# Designing a minibinder against Thoeris protein ThsB

The target is the Thoeris protein ThsB, a TIR-like domain-containing protein from Bacillales.

Target sequence: MGKKVFVSYKSEPEDTRYKNLLVAWSENDNGYFDIKFNDMSVGVSINSENANYIKSVIKNRIKESSVFLILVGKNTHNSDWCKWEIDKAVELGKKIVAVKINKSYTPPANLYGIGAEWAMSFTYDAIKKALDS

Starting binder: DELSEEELLDAAVVLTKLMAAGGDPSKVTRKQYEALDSDDKALLKKIAKLSAAQKARIASYQKSMGGMPFTQSDLDHILSLAKQ

A model of the two together, with the target as the first chain:
Amino acid sequence: MGKKVFVSYKSEPEDTRYKNLLVAWSENDNGYFDIKFNDMSVGVSINSENANYIKSVIKNRIKESSVFLILVGKNTHNSDWCKWEIDKAVELGKKIVAVKINKSYTPPANLYGIGAEWAMSFTYDAIKKALDS
Amino acid sequence: DELSEEELLDAAVVLTKLMAAGGDPSKVTRKQYEALDSDDKALLKKIAKLSAAQKARIASYQKSMGGMPFTQSDLDHILSLAKQ
């Protein structure tokens, strides 16, 4: 059974590379993952006029997923979009999986106390375990 | 000439894309190679010219991430598709 996973990440070069590896794994994994993600917010302030459409698209993509997965990169804790997406996933009652790209990276504050399952490293086995738990 | 984390990740992505269609790296075909975009093909050609030690580092990195394992023979096969 494939899991429908929405992937939240900050669109910086490092985070994007890890998102790309996750996507490649999902295509290699005979349908275990069904990955969705959003890059429409690149260069758009969450408080801008354009953001309302983007928010509706993201909310629908999260609503259609069974799991919300966030990649915790170096600057993810400062991402207004990632923090908003976490709040929407909680509001919609989604399973939350948090993946640290690096063990030393600080997660967004709103990722604590919400029952998230954690992968403390970006490896296939750690992520799969968190998704399957 | 150590490979950067960025280079190792980029290599892991393109190699994983090639293995997607059946999960068997020994059976990657010319058609699968030709379906890659030009940036991915250019990366594979670059990897094919790396030293044996650098290629071993790529294989070791792929294994450490837990992606689909491949043998040196599998890597040589995939890289031969990139040679002109």
């Amino acid at each position: 059974m494939g899991k429908k996973v929405f992937v939240s990440y900050k669109s910086e070069p490092e985070d994007t590379r890890y998102k790309n590896l996750l996507v490649a794994w999902s295509e290699n994994d005979n349908g275990y993952f069904d990955i969705k993600f959003n890059d429409m917010s690149v260069g758009v302030s969450i408080n801008s006029e354009n953001a309302n459409y983007i928010k509706s698209v993201i909310k629908n993509r999260i609503k259609e997923s069974s799991v919300f997965l966030i990649l915790v990169g170096k600057n993810t804790h400062n991402s207004d979009w990632c923090k908003w997406e976490i709040d929407k996933a909680v509001e919609l009652g989604k399973k939350i999986v948090a993946v640290k790209i690096n063990k030393s990276y600080t997660p967004p504050a709103n990722l604590y106390g919400i029952g998230a399952e954690w992968a403390m490293s970006f490896t296939y086995d750690a992520i799969k375990k968190a998704l399957d738990s | 000439d150590e490979l950067s984390e960025e280079e190792l990740l980029d290599a892991a992505v393109v190699l994983t894309k090639l293995m997607a269609a059946g999960g068997d790296p020994s059976k990657v075909t010319r058609k699968q190679y030709e379906a890659l975009d030009s940036d991915d093909k250019a990366l594979l050609k670059k990897i094919a010219k790396l030293s044996a030690a650098q290629k071993a580092r790529i294989a070791s990195y792929q294994k450490s991430m837990g992606g689909m394992p491949f043998t040196q023979s599998d890597l040589d096969h995939i890289l031969s598709l990139a040679k002109q």

Every structure and binding effect described here is a computed prediction, not a measurement.

## Mutant 1: Met19Ala/Met68Ile

Binder Met19, in helix 1, and Met68, in a loop, both graze target Asn28. Predicted affinity is far lower, and the mutant cannot be placed reliably on the target. Such light contacts do not explain the loss; either methionine may support the binder's own fold.

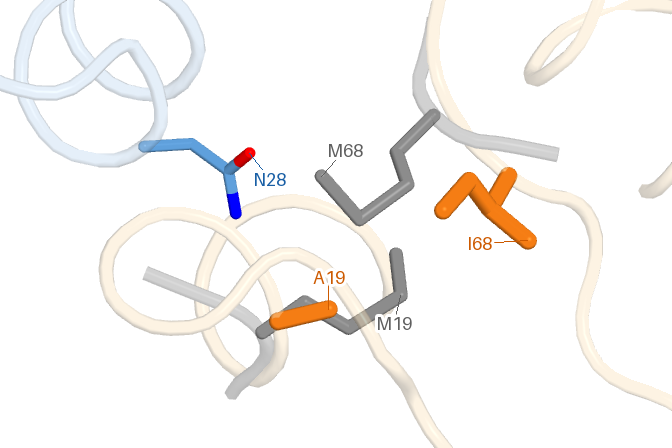
Met19Ala/Met68Ile overlaid on the earlier pose near target Asn28, with old side chains gray, new ones orange and target residues blue. Dashes in these pictures mark polar contacts in a single prediction; the text counts only contacts that most of the models share.

## Mutant 2: Val13Lys/Gly67Phe

Binder Val13, in helix 1, rests against target Asn20 and Leu21, while loop residue Gly67 skims target Trp25 and Tyr124. The mutant ranks far worse, with no dependable binding geometry. Lysine may bury a charge beside that leucine, or phenylalanine may crowd the loop.

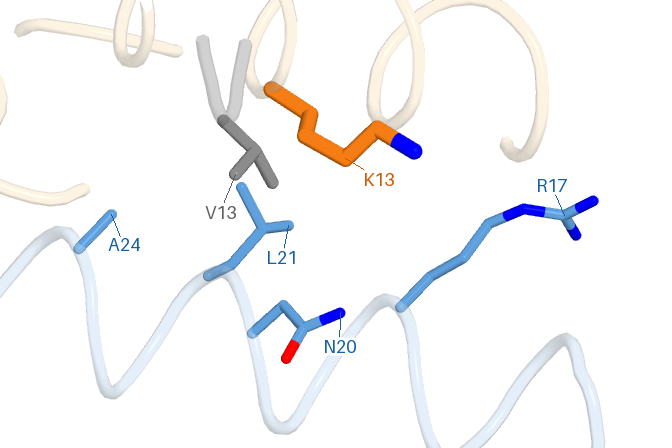
Val13Lys with target Arg17, Asn20, Leu21 and Ala24.

## Mutant 3: Glu6Ala

Binder Glu6, in helix 1, lies against target Arg17. Predicted affinity is higher, and this becomes the working design. Alanine keeps the contact. Binder Asp10 already offers that arginine a salt bridge, so a small, helix-favoring residue may serve better than another acid.

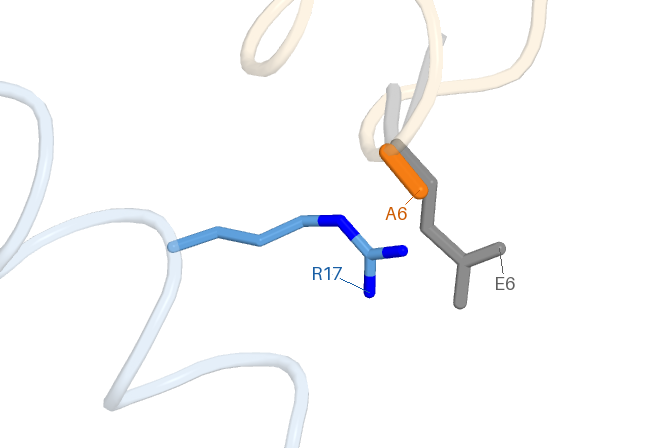
Glu6Ala beside target Arg17.

## Mutant 4: Met65Leu/Met68Pro

Binder Met65, in helix 4, contacts target Phe122 and shares a backbone hydrogen bond with target Tyr124; Met68 has no lasting contact here. The ranking is about the same, so neither edit is kept. Leu65 preserves the bond but leans on target Trp25, which Pro68 brushes along with target Asn28. One hydrophobic contact may simply replace another.

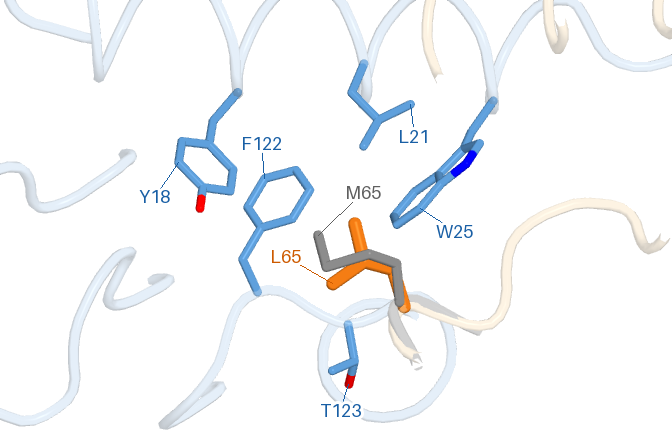
Met65Leu among target Leu21, Trp25 and Phe122.

## Mutant 5: Ala6Glu/Thr16Leu

Binder Ala6 touches target Arg17, and Thr16, further along helix 1, sits against target Ala24 and Trp25. This pair ranks far worse. Glu6 forms a salt bridge with the arginine and Leu16 keeps the same neighbors, so the contacts show no cause. Undoing Glu6Ala probably costs something, and leucine may be too bulky.

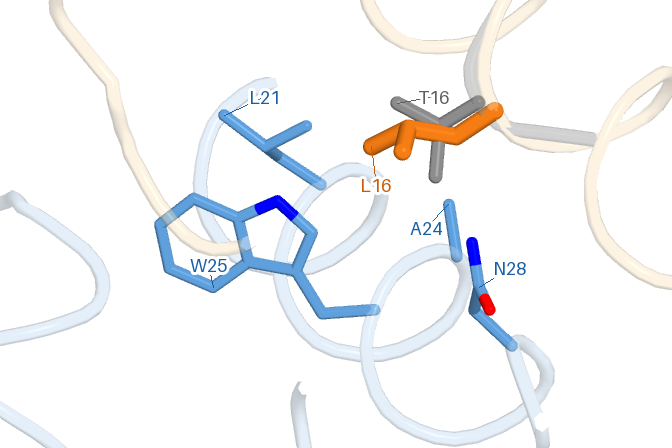
Thr16Leu with target Leu21, Ala24, Trp25 and Asn28.

## Mutant 6: Leu9Val/Met65Phe

Binder Leu9, in helix 1, nestles against target Arg17 and Tyr18, while Met65 meets target Phe122 and Tyr124. Predicted affinity is much lower, and the mutant's position is uncertain. Valine may fall short of leucine's partners, or a rigid ring may not fit at 65.

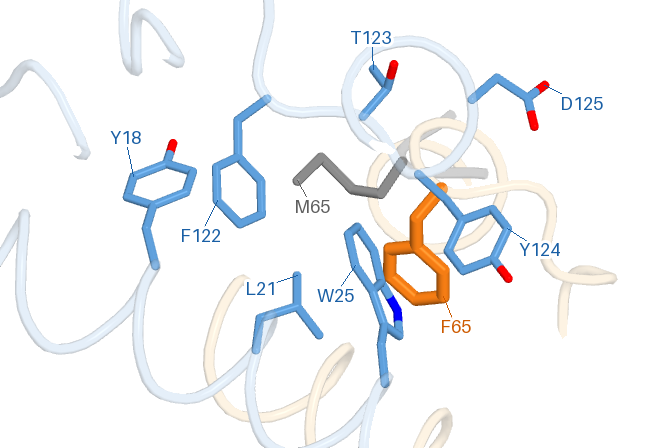
Met65Phe overlaid on the earlier pose near target Trp25, Phe122 and Tyr124.

## Mutant 7: Gln32His/Met65Leu

Binder Gln32, in helix 2, makes no persistent target contact; Met65 again meets target Phe122 and Tyr124. The mutant ranks better, and both edits enter the working design. His32 stays off the interface. Leu65 keeps the backbone bond and contacts target Leu21, while binder Thr16 gains target Leu21 and Phe33. Closer hydrophobic packing is plausible, but Met65Leu brought no net gain in mutant 4 and cannot take sole credit.

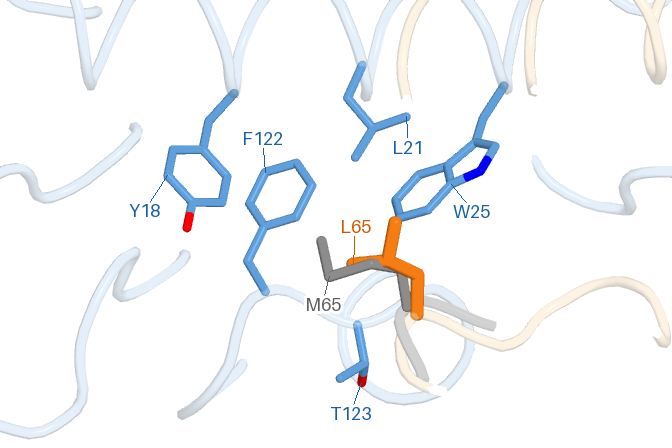
Met65Leu among target Tyr18, Leu21, Trp25 and Phe122.

## Mutant 8: Ala20Gly/Tyr61Leu

Binder Ala20, in helix 1, touches target Asn28 and Phe33, and Tyr61, in helix 4, just reaches target Tyr18. The result ranks far worse and yields no trustworthy complex. Glycine removes a packing methyl group and may loosen the helix, though losing the tyrosine could also matter.

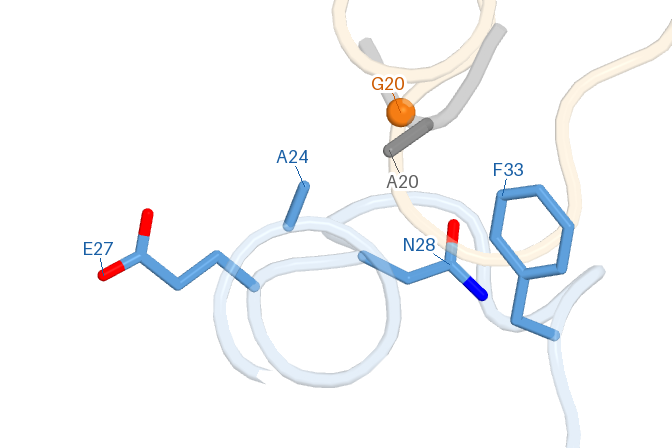
Ala20Gly overlaid on the earlier pose near target Ala24, Glu27, Asn28 and Phe33.

## Mutant 9: Ala6Glu/Leu65Ile

Binder Ala6 adjoins target Arg17; Leu65 contacts target Leu21 and bonds to the backbone of target Tyr124. Predicted affinity is lower. Glu6 again forms its salt bridge, and Ile65 adds target Trp25 to leucine's contacts. These gains may be outweighed by giving up Ala6, or by isoleucine's β-branch, which suits a helix less well.

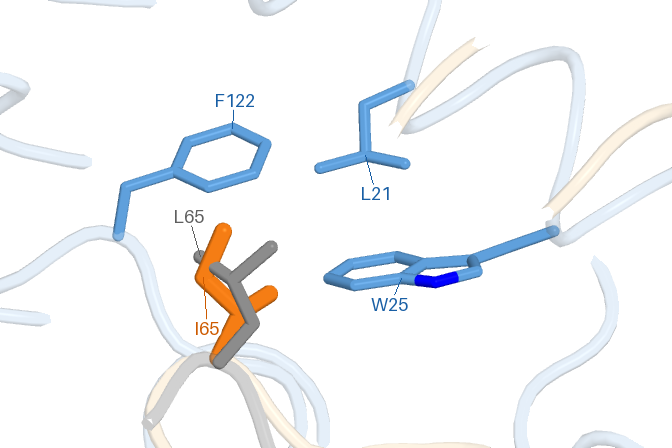
Leu65Ile with target Leu21, Trp25 and Phe122.

## Mutant 10: Leu9Glu/Gly66Ala

Binder Leu9 lies against target Arg17 and Tyr18, and loop residue Gly66 grazes target Tyr124. The mutant ranks much worse, with no reliable placement. Despite the nearby arginine, a charge may be a poor substitute for leucine's hydrophobic surface. Alanine could also strain the loop.

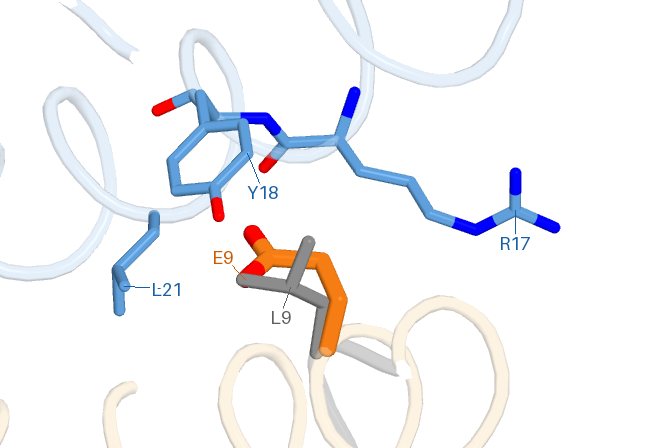
Leu9Glu overlaid on the earlier pose near target Arg17, Tyr18 and Leu21.

## Mutant 11: Leu9Tyr

Only binder Leu9, the neighbor of target Arg17 and Tyr18, changes here. Predicted affinity is far lower, and no convincing complex emerges. This loss belongs to position 9 alone. With the valine and glutamate mutants, it suggests a site that needs leucine's size and shape as well as its hydrophobicity.

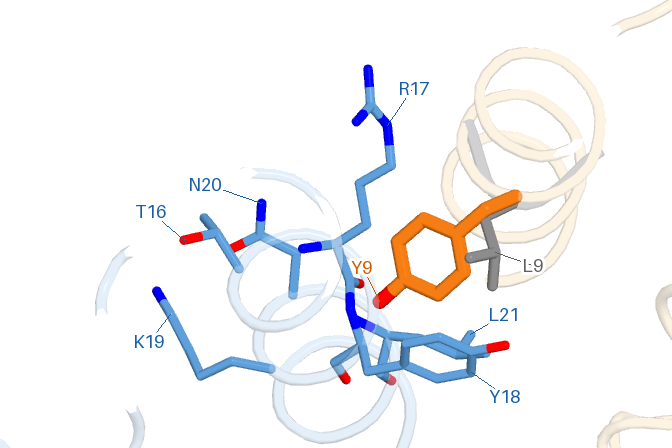
Leu9Tyr overlaid on the earlier pose near target Arg17, Tyr18 and Leu21.

## Mutant 12: Thr16Phe/Gly23Leu

Binder Thr16 contacts target Leu21, Ala24, Trp25 and Phe33, while loop residue Gly23 skims target Asn30 and Tyr32. The pair ranks far worse. Phe16 retains only target Leu21 and Trp25, Leu23 meets target Asn28, and binder Ala20 and Met68 lose target Phe33. The added bulk probably displaces this end of the interface.

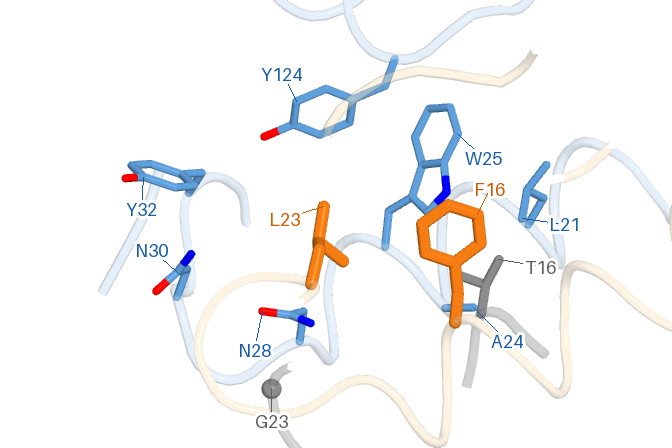
Thr16Phe/Gly23Leu with target Leu21, Ala24, Trp25, Asn28 and Tyr32.

## Mutant 13: Met19Trp/Gly23Phe

Binder Met19 lightly contacts target Phe33, and Gly23 is at the edge of target Asn30 and Tyr32. Predicted affinity is much lower. Trp19 only brushes target Asn28, and Phe23 lies against target Asp29. Binder Thr16 loses target Leu21, and both it and Ala20 lose target Phe33. Again, bulk seems to disturb existing packing.

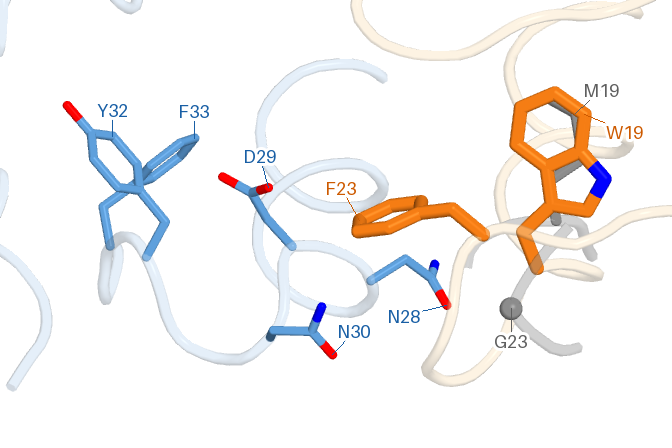
Met19Trp/Gly23Phe with target Asn28, Asp29, Asn30, Tyr32 and Phe33.

## Mutant 14: Ala12Leu/Met68Pro

Binder Ala12, in helix 1, scarcely reaches target Leu21, while Met68 now rests on target Tyr32 and Phe33. The mutant ranks better and becomes the working design.

Leu12 sits firmly against target Leu21, and Pro68 against target Trp25 and Asn28. Binder Tyr61 and Gln62 gain hydrogen bonds to target Tyr18 and Trp25, respectively. Binder Ala20 trades target Phe33 for Glu27, and Thr16 leaves target Leu21 and Phe33. Leucine may fill a gap while proline stiffens the loop, but their shares cannot be separated.

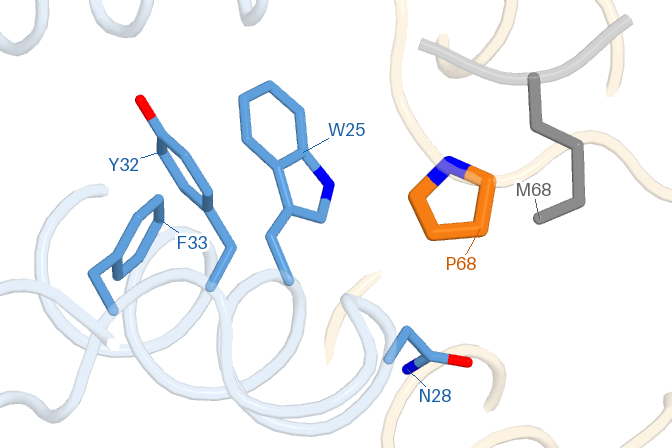
Met68Pro with target Trp25, Asn28, Tyr32 and Phe33.

## Mutant 15: Thr16Ser/Leu65Lys

Binder Thr16 contacts target Ala24 and Trp25 and makes a backbone hydrogen bond with target Asn28. Leu65 now meets target Trp25, still bonded to target Tyr124. Predicted affinity is lower. Ser16 keeps only target Ala24; Lys65 retains leucine's contacts, but binder Tyr61 loses its hydrogen bond. The missing threonine methyl or a charge in hydrophobic surroundings could be responsible.

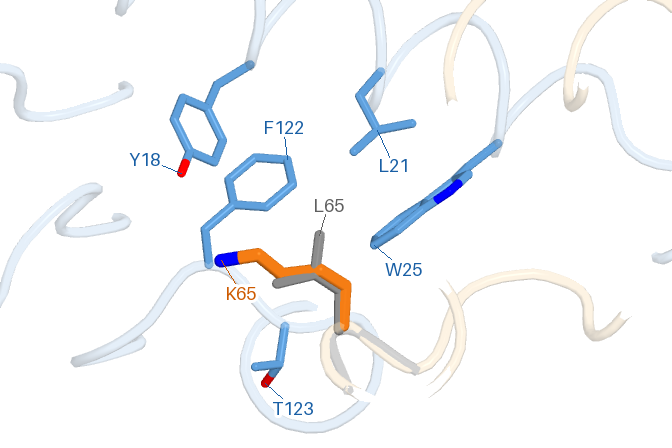
Leu65Lys among target Tyr18, Leu21, Trp25 and Phe122.

## Mutant 16: Leu12Met/Tyr61Arg

Binder Leu12 contacts target Leu21, and Tyr61 hydrogen-bonds to target Tyr18. The ranking hardly moves, so the working design stands. Met12 keeps the hydrophobic contact, while Arg61 only grazes the tyrosine. Binder Glu5 no longer approaches the like-charged target Glu14, which may offset the lost bond.

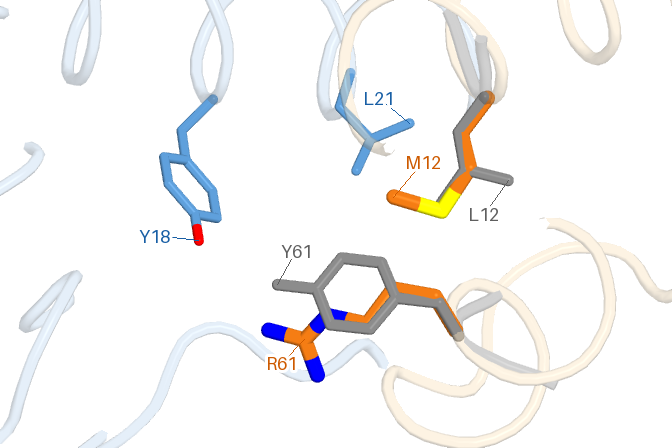
Leu12Met/Tyr61Arg with target Tyr18 and Leu21.

## Mutant 17: Glu5Arg

Binder Glu5, in helix 1, touches and hydrogen-bonds to target Tyr18 but sits near the negative target Glu14. Predicted affinity is essentially unchanged, and the edit is not kept. Arg5 merely brushes the tyrosine, which loses its bonds to binder positions 5 and 61. Relief of repulsion may balance those losses.

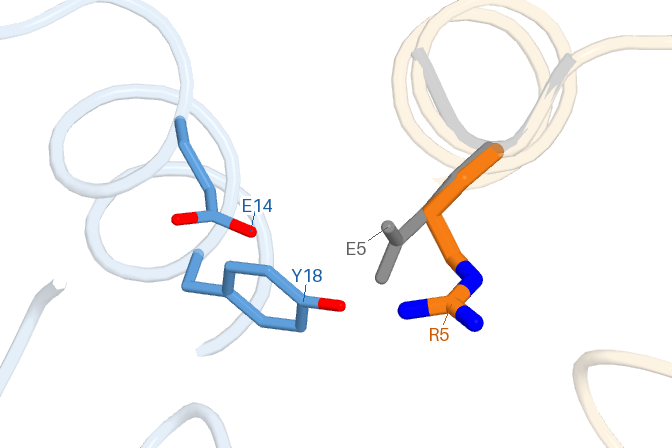
Glu5Arg with target Glu14 and Tyr18.

## What this target wants from a binder

The best design is mutant 14, carrying Glu6Ala/Ala12Leu/Gln32His/Met65Leu/Met68Pro. It ranks far better than the start, and its interface is predicted with confidence.

Final binder: DELSEAELLDALVVLTKLMAAGGDPSKVTRKHYEALDSDDKALLKKIAKLSAAQKARIASYQKSLGGPPFTQSDLDHILSLAKQ

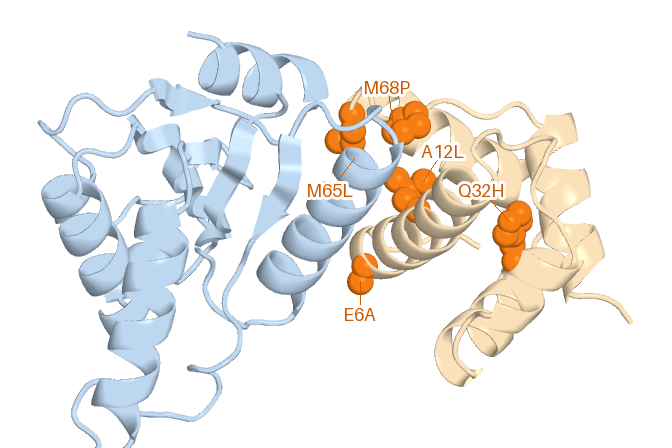
The final complex, with the target pale blue, the binder pale orange and side chains that differ from the start as orange spheres.

The predictions favor a closely fitted binder helix 1 along target Arg17 to Asn28. Around target Arg17, they favor alanine at binder position 6 and leucine at 9, with Asp10 supplying the salt bridge. Target Leu21 is covered by binder Val13 and by leucine or methionine at 12. Binder Thr16 suits target Ala24 and Trp25, with larger and smaller replacements both ranking worse, though always alongside another edit. Small Ala20 completes this face.

From helix 4 and the following loop, the predictions favor binder Leu65, Pro68 and hydrogen-bonding Gln62 around target Trp25, with position 65 also bonded to the backbone of target Tyr124. The hydrogen bonds from binder positions 5 and 61 to target Tyr18 appear exchangeable.

The clearest things to avoid are tyrosine at binder position 9 and glutamate at 6, even when it forms a salt bridge. On the weaker evidence of paired edits, the predictions also disfavor charge at 9, 13 or 65, bulk at 16, and replacing Met19, Ala20 or the loop glycines at 23, 66 and 67.